A Minibinder on an IstB-like ATP-Binding Domain

The surface covered here is built around two strands of the target, one running from Thr102 to Gly107 and the other from Val131 to Ser135. Nonpolar side chains from neighboring helices, among them Leu91, Ile116, Val139 and Val140, flank them. Charge is concentrated at Arg129, Arg130 and Arg132, at Glu101, and at Lys113 in the phosphate-binding loop. The target is an IstB-like ATP-binding domain-containing protein from Ktedonobacterales, and the binder is a minibinder of 66 residues. Neither has been tested here: every structure and every outcome below is computed, not measured.

Target sequence: MTQKALLEEYLGQLRLSTFVQNYEQYAQDAARGDSTPEQYLLALCEAEMAQRKVNRIERAIGAAKFPIIKDVSSFDFSQVGGVNKGRVLKLAQGGYIEQAETIILMGNPGLGKTHIATGLGMAACRQGRRVRFYSAAGVVNELLVEQKELRLTRVLGN

Starting design: ERRIIILVMDVDEDLEERVERLSEMSDEEVEELARRSRNIRFFFDDEEPSEEIRRMAERLAAALRR

Computed backbone of the complex, before any changes:
């Protein structure tokens, strides 16, 4: 087993996958510059920490079960009447996150609520919060089904 | 740290009819759960929703937090 193969094996065992992917390129960059061994190691650590943050955000977004993947910045406020752009943008800055346990967007169909809700939720995920998206229609249908199943279970189980 | 719930609610007759069919917490039970939770509500219309629609939203939020 080569020294390179052994290094990559150990880095994998230590769960340093970003090191595995980048250590050779970073070593070449350090050799071309005046980087100390400590600066080289720090750059790898910073890359690993950055990648772990990205991975956590991606897992949070996946767990939130958004119906679409959209940012608030892509929402076209000019196509929708009755929406307070300033209020939506203030929320997108994320100040609500320390205080909120539930965010409810209500209104007539077609106002872009799902787009904005997804964008707010993704912003919260990027700030490290765990998020779950629901549509009211889906929740109501699920509760009605659960009600019926509970009644059947009680009747059948006696 | 508790999860943020984001609920999107299209307010129309079909949703109102289906919510009415739910086995009901009393209004007092819903208010008690809502008081213990920090809710933030947005309306995309310039008008405030009716009291019935507000109570529907509170009832759904309480169910999601149980």
């Amino acid at each position: 087993m080569t020294q390179k193969a052994l290094l990559e094996e150990y880095l994998g065992q230590l769960r340093l996958s970003t090191f595995v992917q980048n250590y050779e390129q970073y070593a070449q960059d350090a050799a071309r510059g005046d980087s100390t061994p400590e600066q080289y190691l720090l750059a790898l650590c910073e890359a690993e920490m950055a990648q772990r943050k990205v991975n956590r955000i991606e897992r949070a977004i996946g767990a939130a079960k958004f119906p679409i993947i959209k940012d608030v910045s892509s929402f076209d406020f000019s196509q929708v009447g009755g929406v307070n752009k300033g209020r939506v943008l203030k929320l997108a800055q994320g100040g609500y996150i320390e205080q909120a346990e539930t965010i409810i967007l209500m209104g007539n169909p077609g106002l872009g609520k799902t787009h904005i809700a997804t964008g707010l939720g993704m912003a919260a995920c990027r700030q490290g919060r765990r998020v779950r998206f629901y549509s009211a229609a889906g929740v109501v249908n699920e509760l009605l089904v659960e009600q019926k199943e509970l009644r059947l279970t009680r009747v059948l189980g006696n | 740290e508790r999860r943020i719930i984001i609920l999107v609610m299209d307010v129309d007759e079909d949703l109102e009819e289906r919510v009415e069919r739910l086995s009901e917490m009393s209004d007092e039970e819903v208010e008690e759960l809502a008081r213990r939770s920090r809710n933030i509500r947005f309306f995309f219309d310039d008008e405030e929703p009716s009291e019935e629609i507000r109570r529907m939203a509170e009832r759904l939020a309480a169910a999601l937090r149980r």

In the starting design, binder strand 1 (Ile4 to Asp10) forms backbone hydrogen bonds with both target strands. Binder strand 2 (Asn39 to Phe43) pairs with the target's Thr102 to Met106 stretch, and Phe44 follows it into a nonpolar site. Binder helices 1 and 3 lie against the target around Ala136, Val139, Val140 and Leu144. Each design below is compared with the baseline, the best design up to that point.

The first design carries N39D, a substitution at the start of binder strand 2. It is predicted to be neutral, and the baseline stays as it was. Asn39 hydrogen-bonds to the target's Thr102, whereas Asp39 only grazes Thr102 and Ile104. Losing that bond appears to cost little, perhaps because the position is peripheral and both side chains are polar.

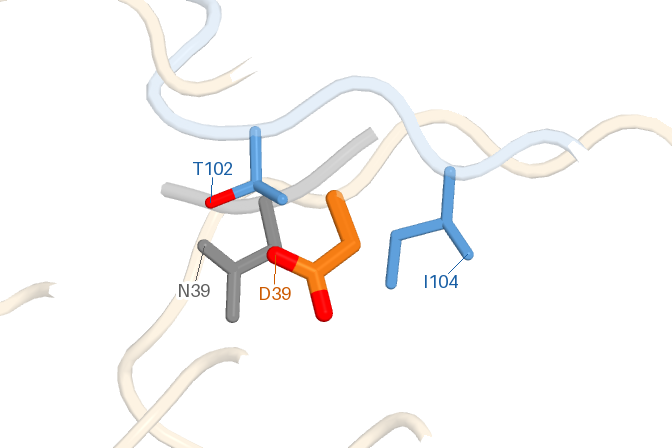
Binder substitution N39D beside target residues Thr102 and Ile104, with the old side chain in gray, the new one in orange and the target in blue. Only one of the repeated predictions is pictured each time, with dashes for its possible hydrogen bonds; only those that persist from model to model count as bonds in the text.

The next design has M9V, near the end of binder strand 1. It is strongly favored by the calculation and becomes the new baseline. Met9 lies against the target's Met106 and Ala136 while its backbone bonds to Leu105 and Gly107, and Val9 keeps all of these contacts. The contacts at this position therefore do not explain the gain. A more compact nonpolar side chain may simply suit the site better.

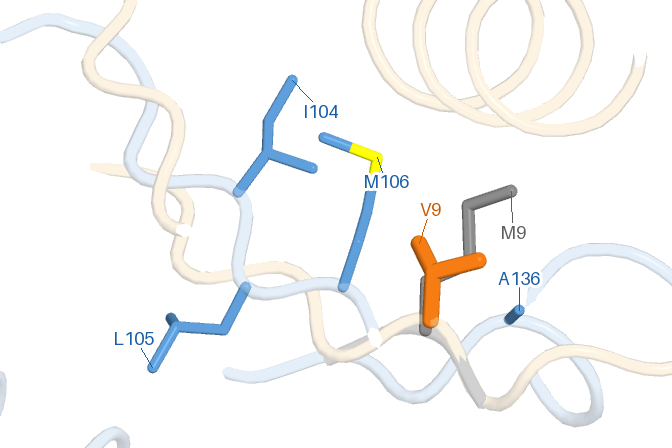
Binder substitution M9V near target residues Ile104, Leu105, Met106 and Ala136.

L7V makes a similar kind of change two residues earlier in the same binder strand. This design comes out far behind in the prediction, so Leu7 is kept. The backbone bonds to the target's Ile103 and Leu105 survive, but the side chain exchanges its contact with Tyr134 for one with Ala136. Valine is smaller than leucine, and it probably covers too little of the nonpolar surface beside Tyr134.

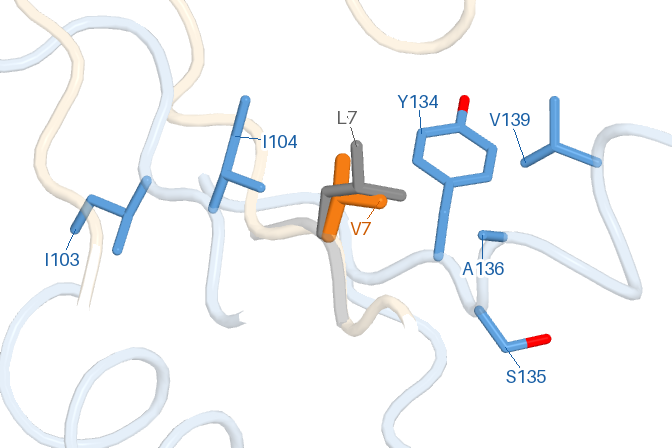
Binder substitution L7V among target residues Ile103, Ile104, Tyr134, Ser135, Ala136 and Val139.

V8A/I40R alters both binder strands at once. The pair is expected to reduce affinity greatly, and the baseline is unchanged. Ala8 keeps Phe133 but loses Lys113. Ile40 sits among the target's Leu91, Tyr96, Ala100 and Ile103, and Arg40 makes none of those side-chain contacts, though its backbone pairing persists. A charged side chain is likely a poor match for that nonpolar patch, but the two effects cannot be separated.

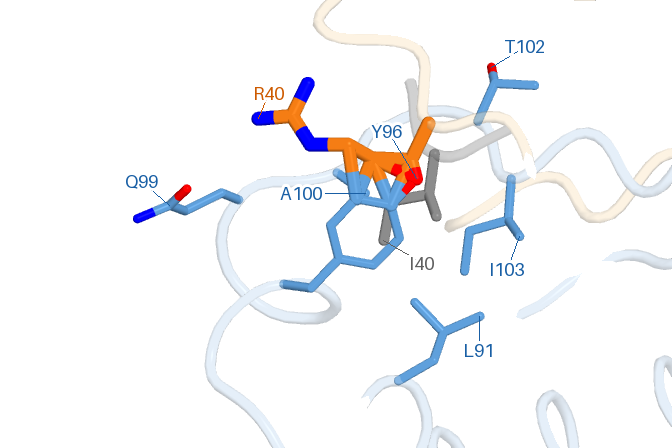
Binder substitution I40R, shown with target residues Leu91, Tyr96, Gln99, Ala100, Thr102 and Ile103.

F44D/R65A changes the loop after binder strand 2 and the end of helix 3. The design ranks much lower in the calculation and is not carried forward. Phe44 fills a site lined by the target's Val83, Leu105, Leu111, Lys113 and Ile116, while Asp44 has no lasting contact with the target. Ala65 also gives up a hydrogen bond to Thr102. Replacing a large aromatic ring with a small charged group plausibly accounts for part of the loss, though the share of each substitution is unknown.

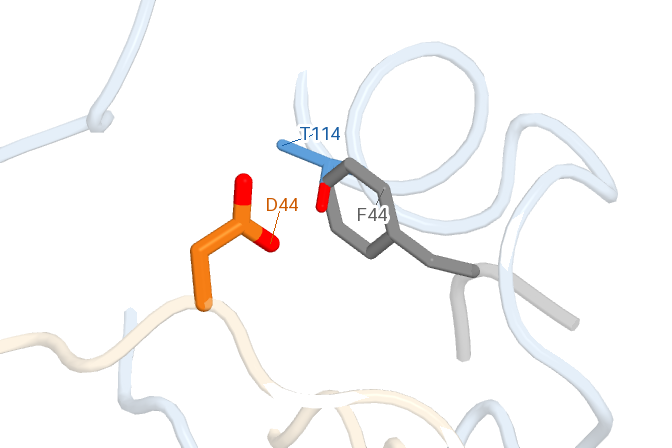
Binder substitution F44D near target residue Thr114, with the old binder laid onto the new pose.

D10Q/V19Y pairs a change at the end of binder strand 1 with one on helix 1. It is disfavored by the calculation, and Asp10 and Val19 remain. Asp10 forms a salt bridge with the target's Lys113 and touches Pro109; the uncharged Gln10 keeps only Pro109. Tyr19 gains a contact with Val140. Loss of the charge pair may outweigh that gain, but neither substitution is isolated.

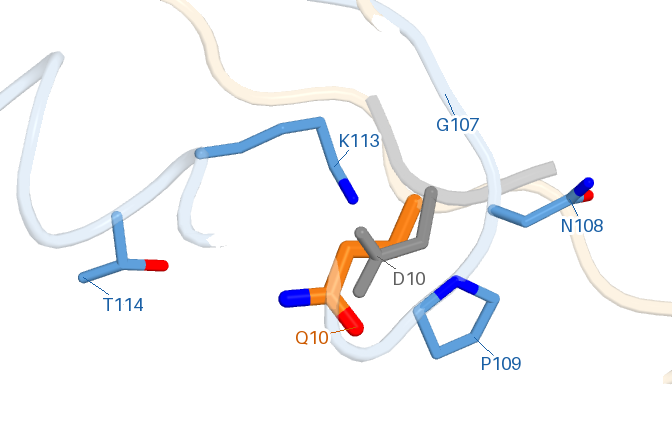
Binder substitution D10Q, with target residues Gly107, Asn108, Pro109, Lys113 and Thr114.

S37V/F42Y combines a loop substitution with one in the middle of binder strand 2. The outcome is predicted to be strongly deleterious, and the baseline stands. Phe42 contacts the target's Arg87, Val88, Leu91 and Leu105, and its backbone pairs with Ile104 and Met106. Tyr42 touches Ile104 and Met106 instead, and its backbone now bonds to Arg87. Residue 37 makes only slight contact in either form. The added hydroxyl may fit poorly in these nonpolar surroundings.

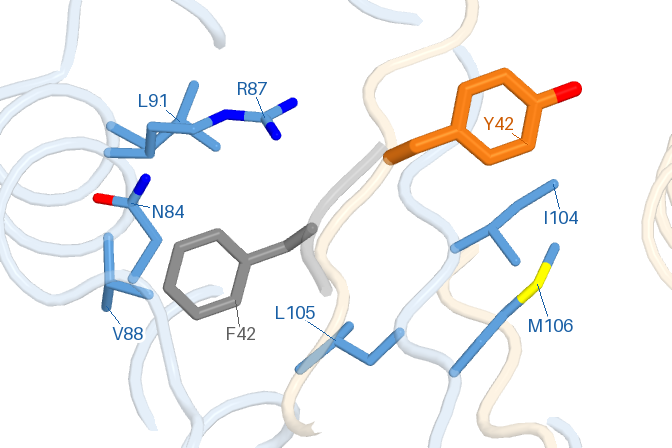
Binder substitution F42Y and target residues Asn84, Arg87, Val88, Leu91, Ile104, Leu105 and Met106.

F42L/E58L returns to residue 42 and adds a substitution on binder helix 3. This design, too, falls behind in the prediction, by a smaller margin than the previous one, and is set aside. Leu42 preserves the backbone pairing and the contacts with the target's Arg87, Leu91 and Leu105, but not the one with Val88. Residue 58 merely brushes Ile104 before and after. Leucine is nonpolar but smaller than phenylalanine and has no ring, which may leave the site less well filled.

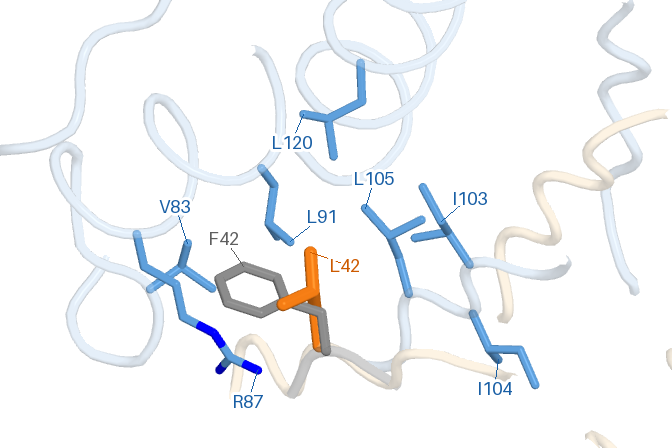
Binder substitution F42L around target residues Val83, Arg87, Leu91, Ile103, Ile104, Leu105 and Leu120.

A57V stands alone, on the face of binder helix 3 that meets the target's Met106. It is expected to reduce affinity by a large margin, so Ala57 stays. Val57 keeps Met106 and even adds Ile104, yet contacts disappear elsewhere: Arg41 with Met106, Asp45 with Gly107, and Leu60 with Val139. The likely reading is that there is little room for a larger side chain here, and that local gains are paid for by neighbors.

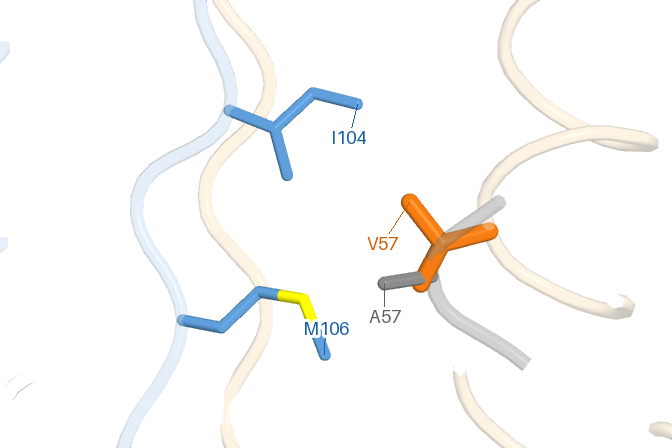
Binder substitution A57V against target residues Ile104 and Met106.

E58D shortens an acidic side chain next door on binder helix 3. The change is predicted to be neutral, and Glu58 is retained. Glu58 scarcely reaches the target's Ile104, and Asp58 has no steady contact at all. Binder Asp45 also loses its contacts with Gly107 and Asn108, with no clear penalty. An acidic residue at the margin, with its charge unchanged, seems to matter little.

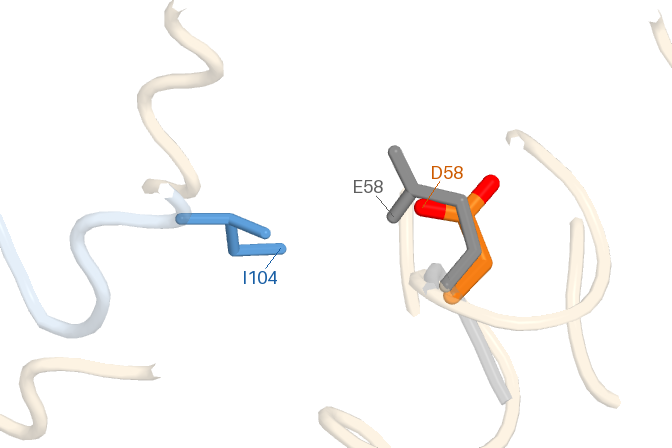
Binder substitution E58D near target residue Ile104.

N39D/F44V brings back the aspartate at residue 39 and trims the aromatic residue at 44. The pair ranks lower in the calculation, and the baseline is kept. Asp39 now hydrogen-bonds to the target's Thr102 but lies near Glu101, a like charge. Val44 retains Val83, Leu111, Lys113 and Ile116 and loses Leu105. Because N39D alone was neutral on the starting design, suspicion falls on the smaller side chain at 44, though that is not proof.

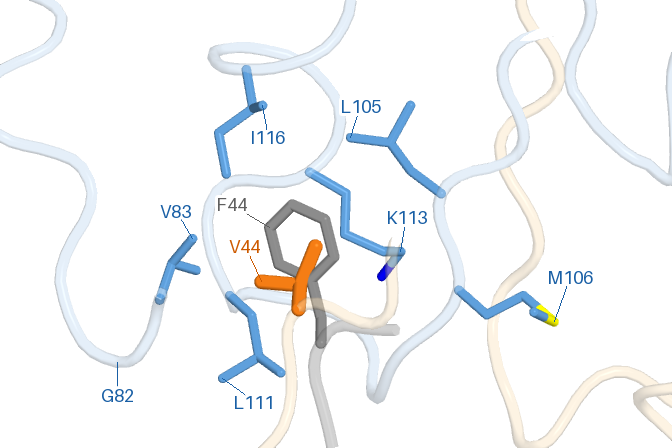
Binder substitution F44V within target residues Gly82, Val83, Leu105, Met106, Leu111, Lys113 and Ile116.

A57R places a long, charged side chain where the binder has alanine. It is strongly disfavored by the calculation and is not adopted. The model does not settle on a reliable bound arrangement, so there are no new contacts to interpret. Ala57 rests against the target's Met106, and arginine's size and charge both look unsuitable beside it.

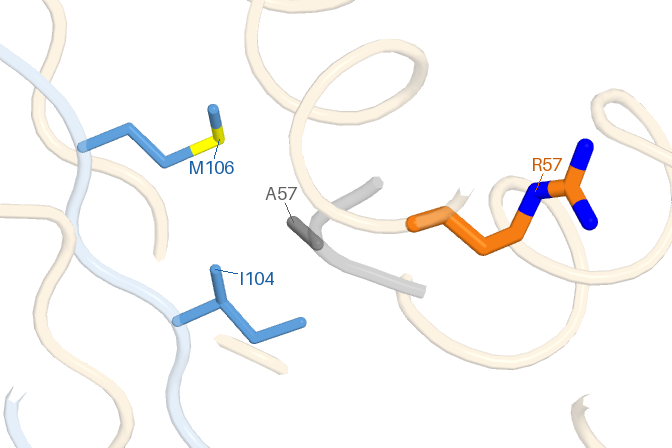
Binder substitution A57R by target residues Ile104 and Met106.

L15M/R18A alters two positions on binder helix 1. The design comes out behind in the prediction, and both original residues stay. Met15 keeps the target's Ala136 and swaps Val140 for Ala137, while Ala18 still touches Val140. The direct contacts therefore change little and do not clearly explain the result, nor can the two substitutions be told apart.

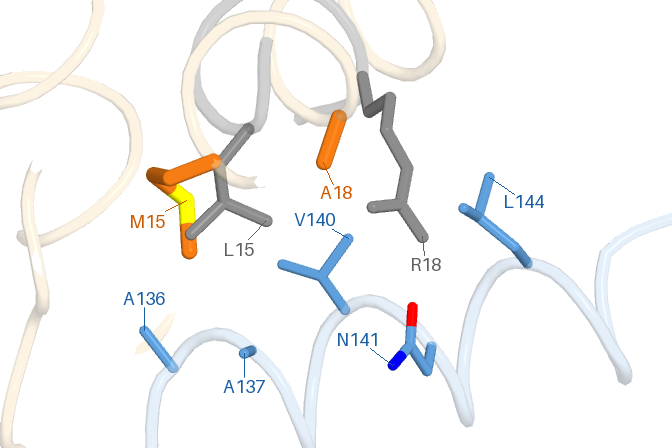
Binder substitutions L15M and R18A near target residues Ala136, Ala137, Val140, Asn141 and Leu144.

V9N/R65F puts a polar side chain on binder strand 1 and an aromatic one at the end of helix 3. It is predicted to be strongly deleterious, leaving the baseline in place. No dependable pose emerges. In the baseline, Val9 meets the target's Met106 and Ala136, and Arg65 hydrogen-bonds to Thr102. Asparagine's polarity is a plausible problem at residue 9, but the phenylalanine may contribute as well.

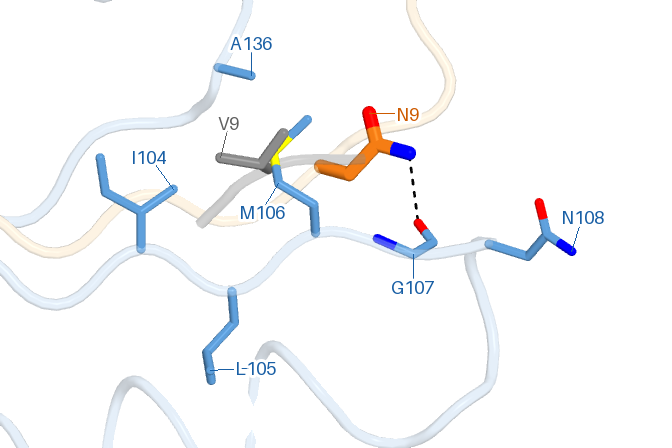
Binder substitution V9N with target residues Ile104, Leu105, Met106, Gly107, Asn108 and Ala136.

N39L/L64F enlarges one nonpolar side chain on binder helix 3 and replaces a polar one on strand 2. The calculation places it far below the baseline, which is retained. Again the bound arrangement is uncertain. Leu64 normally lies against the target's Tyr134 and Val139, where a bulkier ring may not fit, but the part played by Leu39 is unknown.

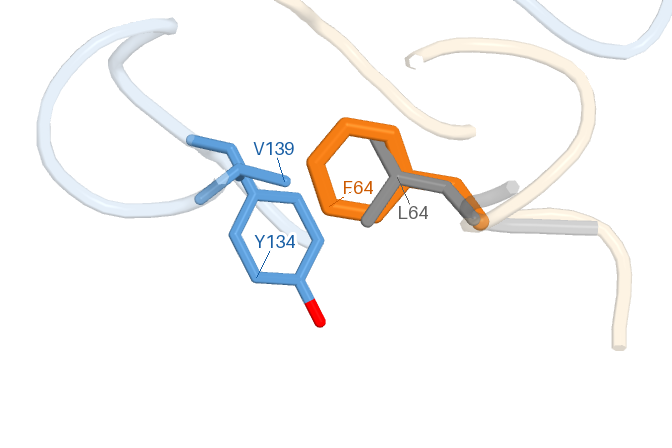
Binder substitution L64F beside target residues Tyr134 and Val139.

I4L/F43Y modifies the start of binder strand 1 and the end of strand 2. The pair is expected to enhance affinity and becomes the new baseline. Ile4 touches the target's Ile97 and Arg129; Leu4 instead reaches Ala100, Thr102, Ile103 and Val131, with its backbone bonds to Arg130 and Arg132 intact. Tyr43 keeps Phe43's contact with Met106. Leucine's broader nonpolar contact may help, but the credit cannot be divided.

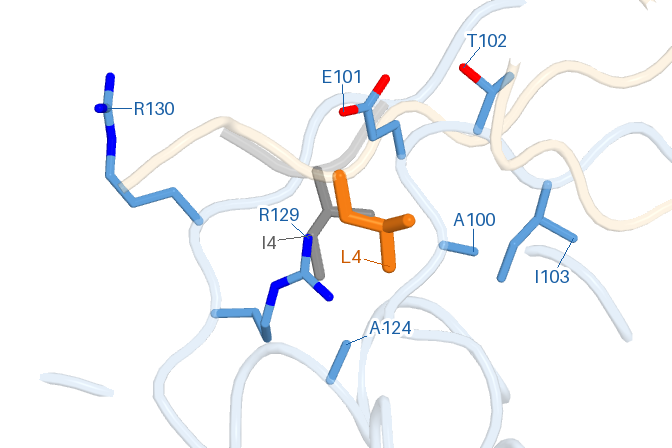
Binder substitution I4L, seen with target residues Ala100, Glu101, Thr102, Ile103, Ala124, Arg129 and Arg130.

L60Q exchanges a nonpolar residue on binder helix 3 for a polar one of similar length. It is predicted to reduce affinity greatly, and Leu60 is kept. Leu60 lies against the target's Ala136 and Val139; with Gln60 the model gives no trustworthy pose. A polar amide is probably a poor partner for these nonpolar side chains.

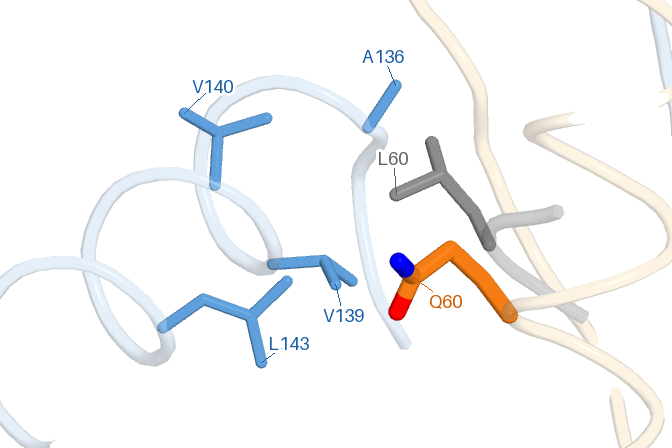
Binder substitution L60Q near target residues Ala136, Val139, Val140 and Leu143, with the variant laid onto the earlier design's pose.

The best design overall combines M9V, I4L and F43Y, and its predicted binding is far stronger than that of the starting design.

Final design: ERRLIILVVDVDEDLEERVERLSEMSDEEVEELARRSRNIRFYFDDEEPSEEIRRMAERLAAALRR

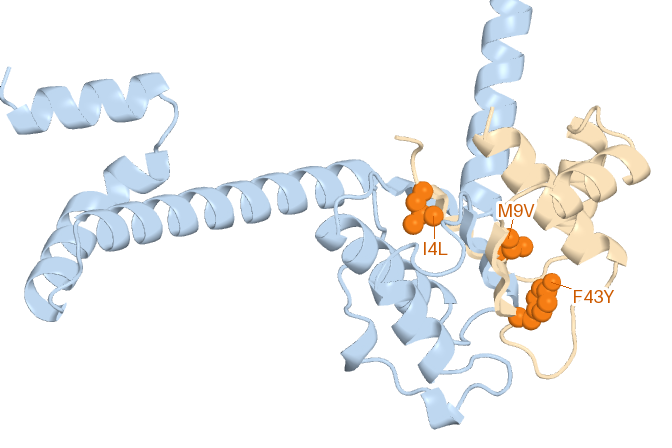
The whole final complex, with the target in pale blue, the binder in pale orange, and the side chains at binder residues 4, 9 and 43 as orange spheres.

What this target wants from a binder, as far as the predictions go, is a nonpolar core with charge placed only where it finds a partner. On strand 1, they favor leucine at residue 7 and a compact valine at 9, each supported by a substitution tested alone. Leucine at 4 is favored too, though only together with tyrosine at 43. Asp10, facing Lys113, seems worth keeping, with the caution that its replacement was tested alongside another change.

On strand 2 and the loop after it, the predictions favor a nonpolar residue at 40 and phenylalanine at 42 and 44. Every alternative tried at these three positions ranked lower, but always in company. On helix 3, the evidence is cleaner: residue 57 should stay as small as alanine, and residue 60 should stay nonpolar. Leu64 is probably best left alone. The margins are more forgiving, since aspartate was neutral by itself at both 39 and 58.

The predictions advise against polar or charged side chains facing Met106, Ala136 and Val139, extra bulk at residue 57, and undersized replacements in the site filled by Phe44. They also suggest that an added contact is no guarantee of a better design, as A57V shows.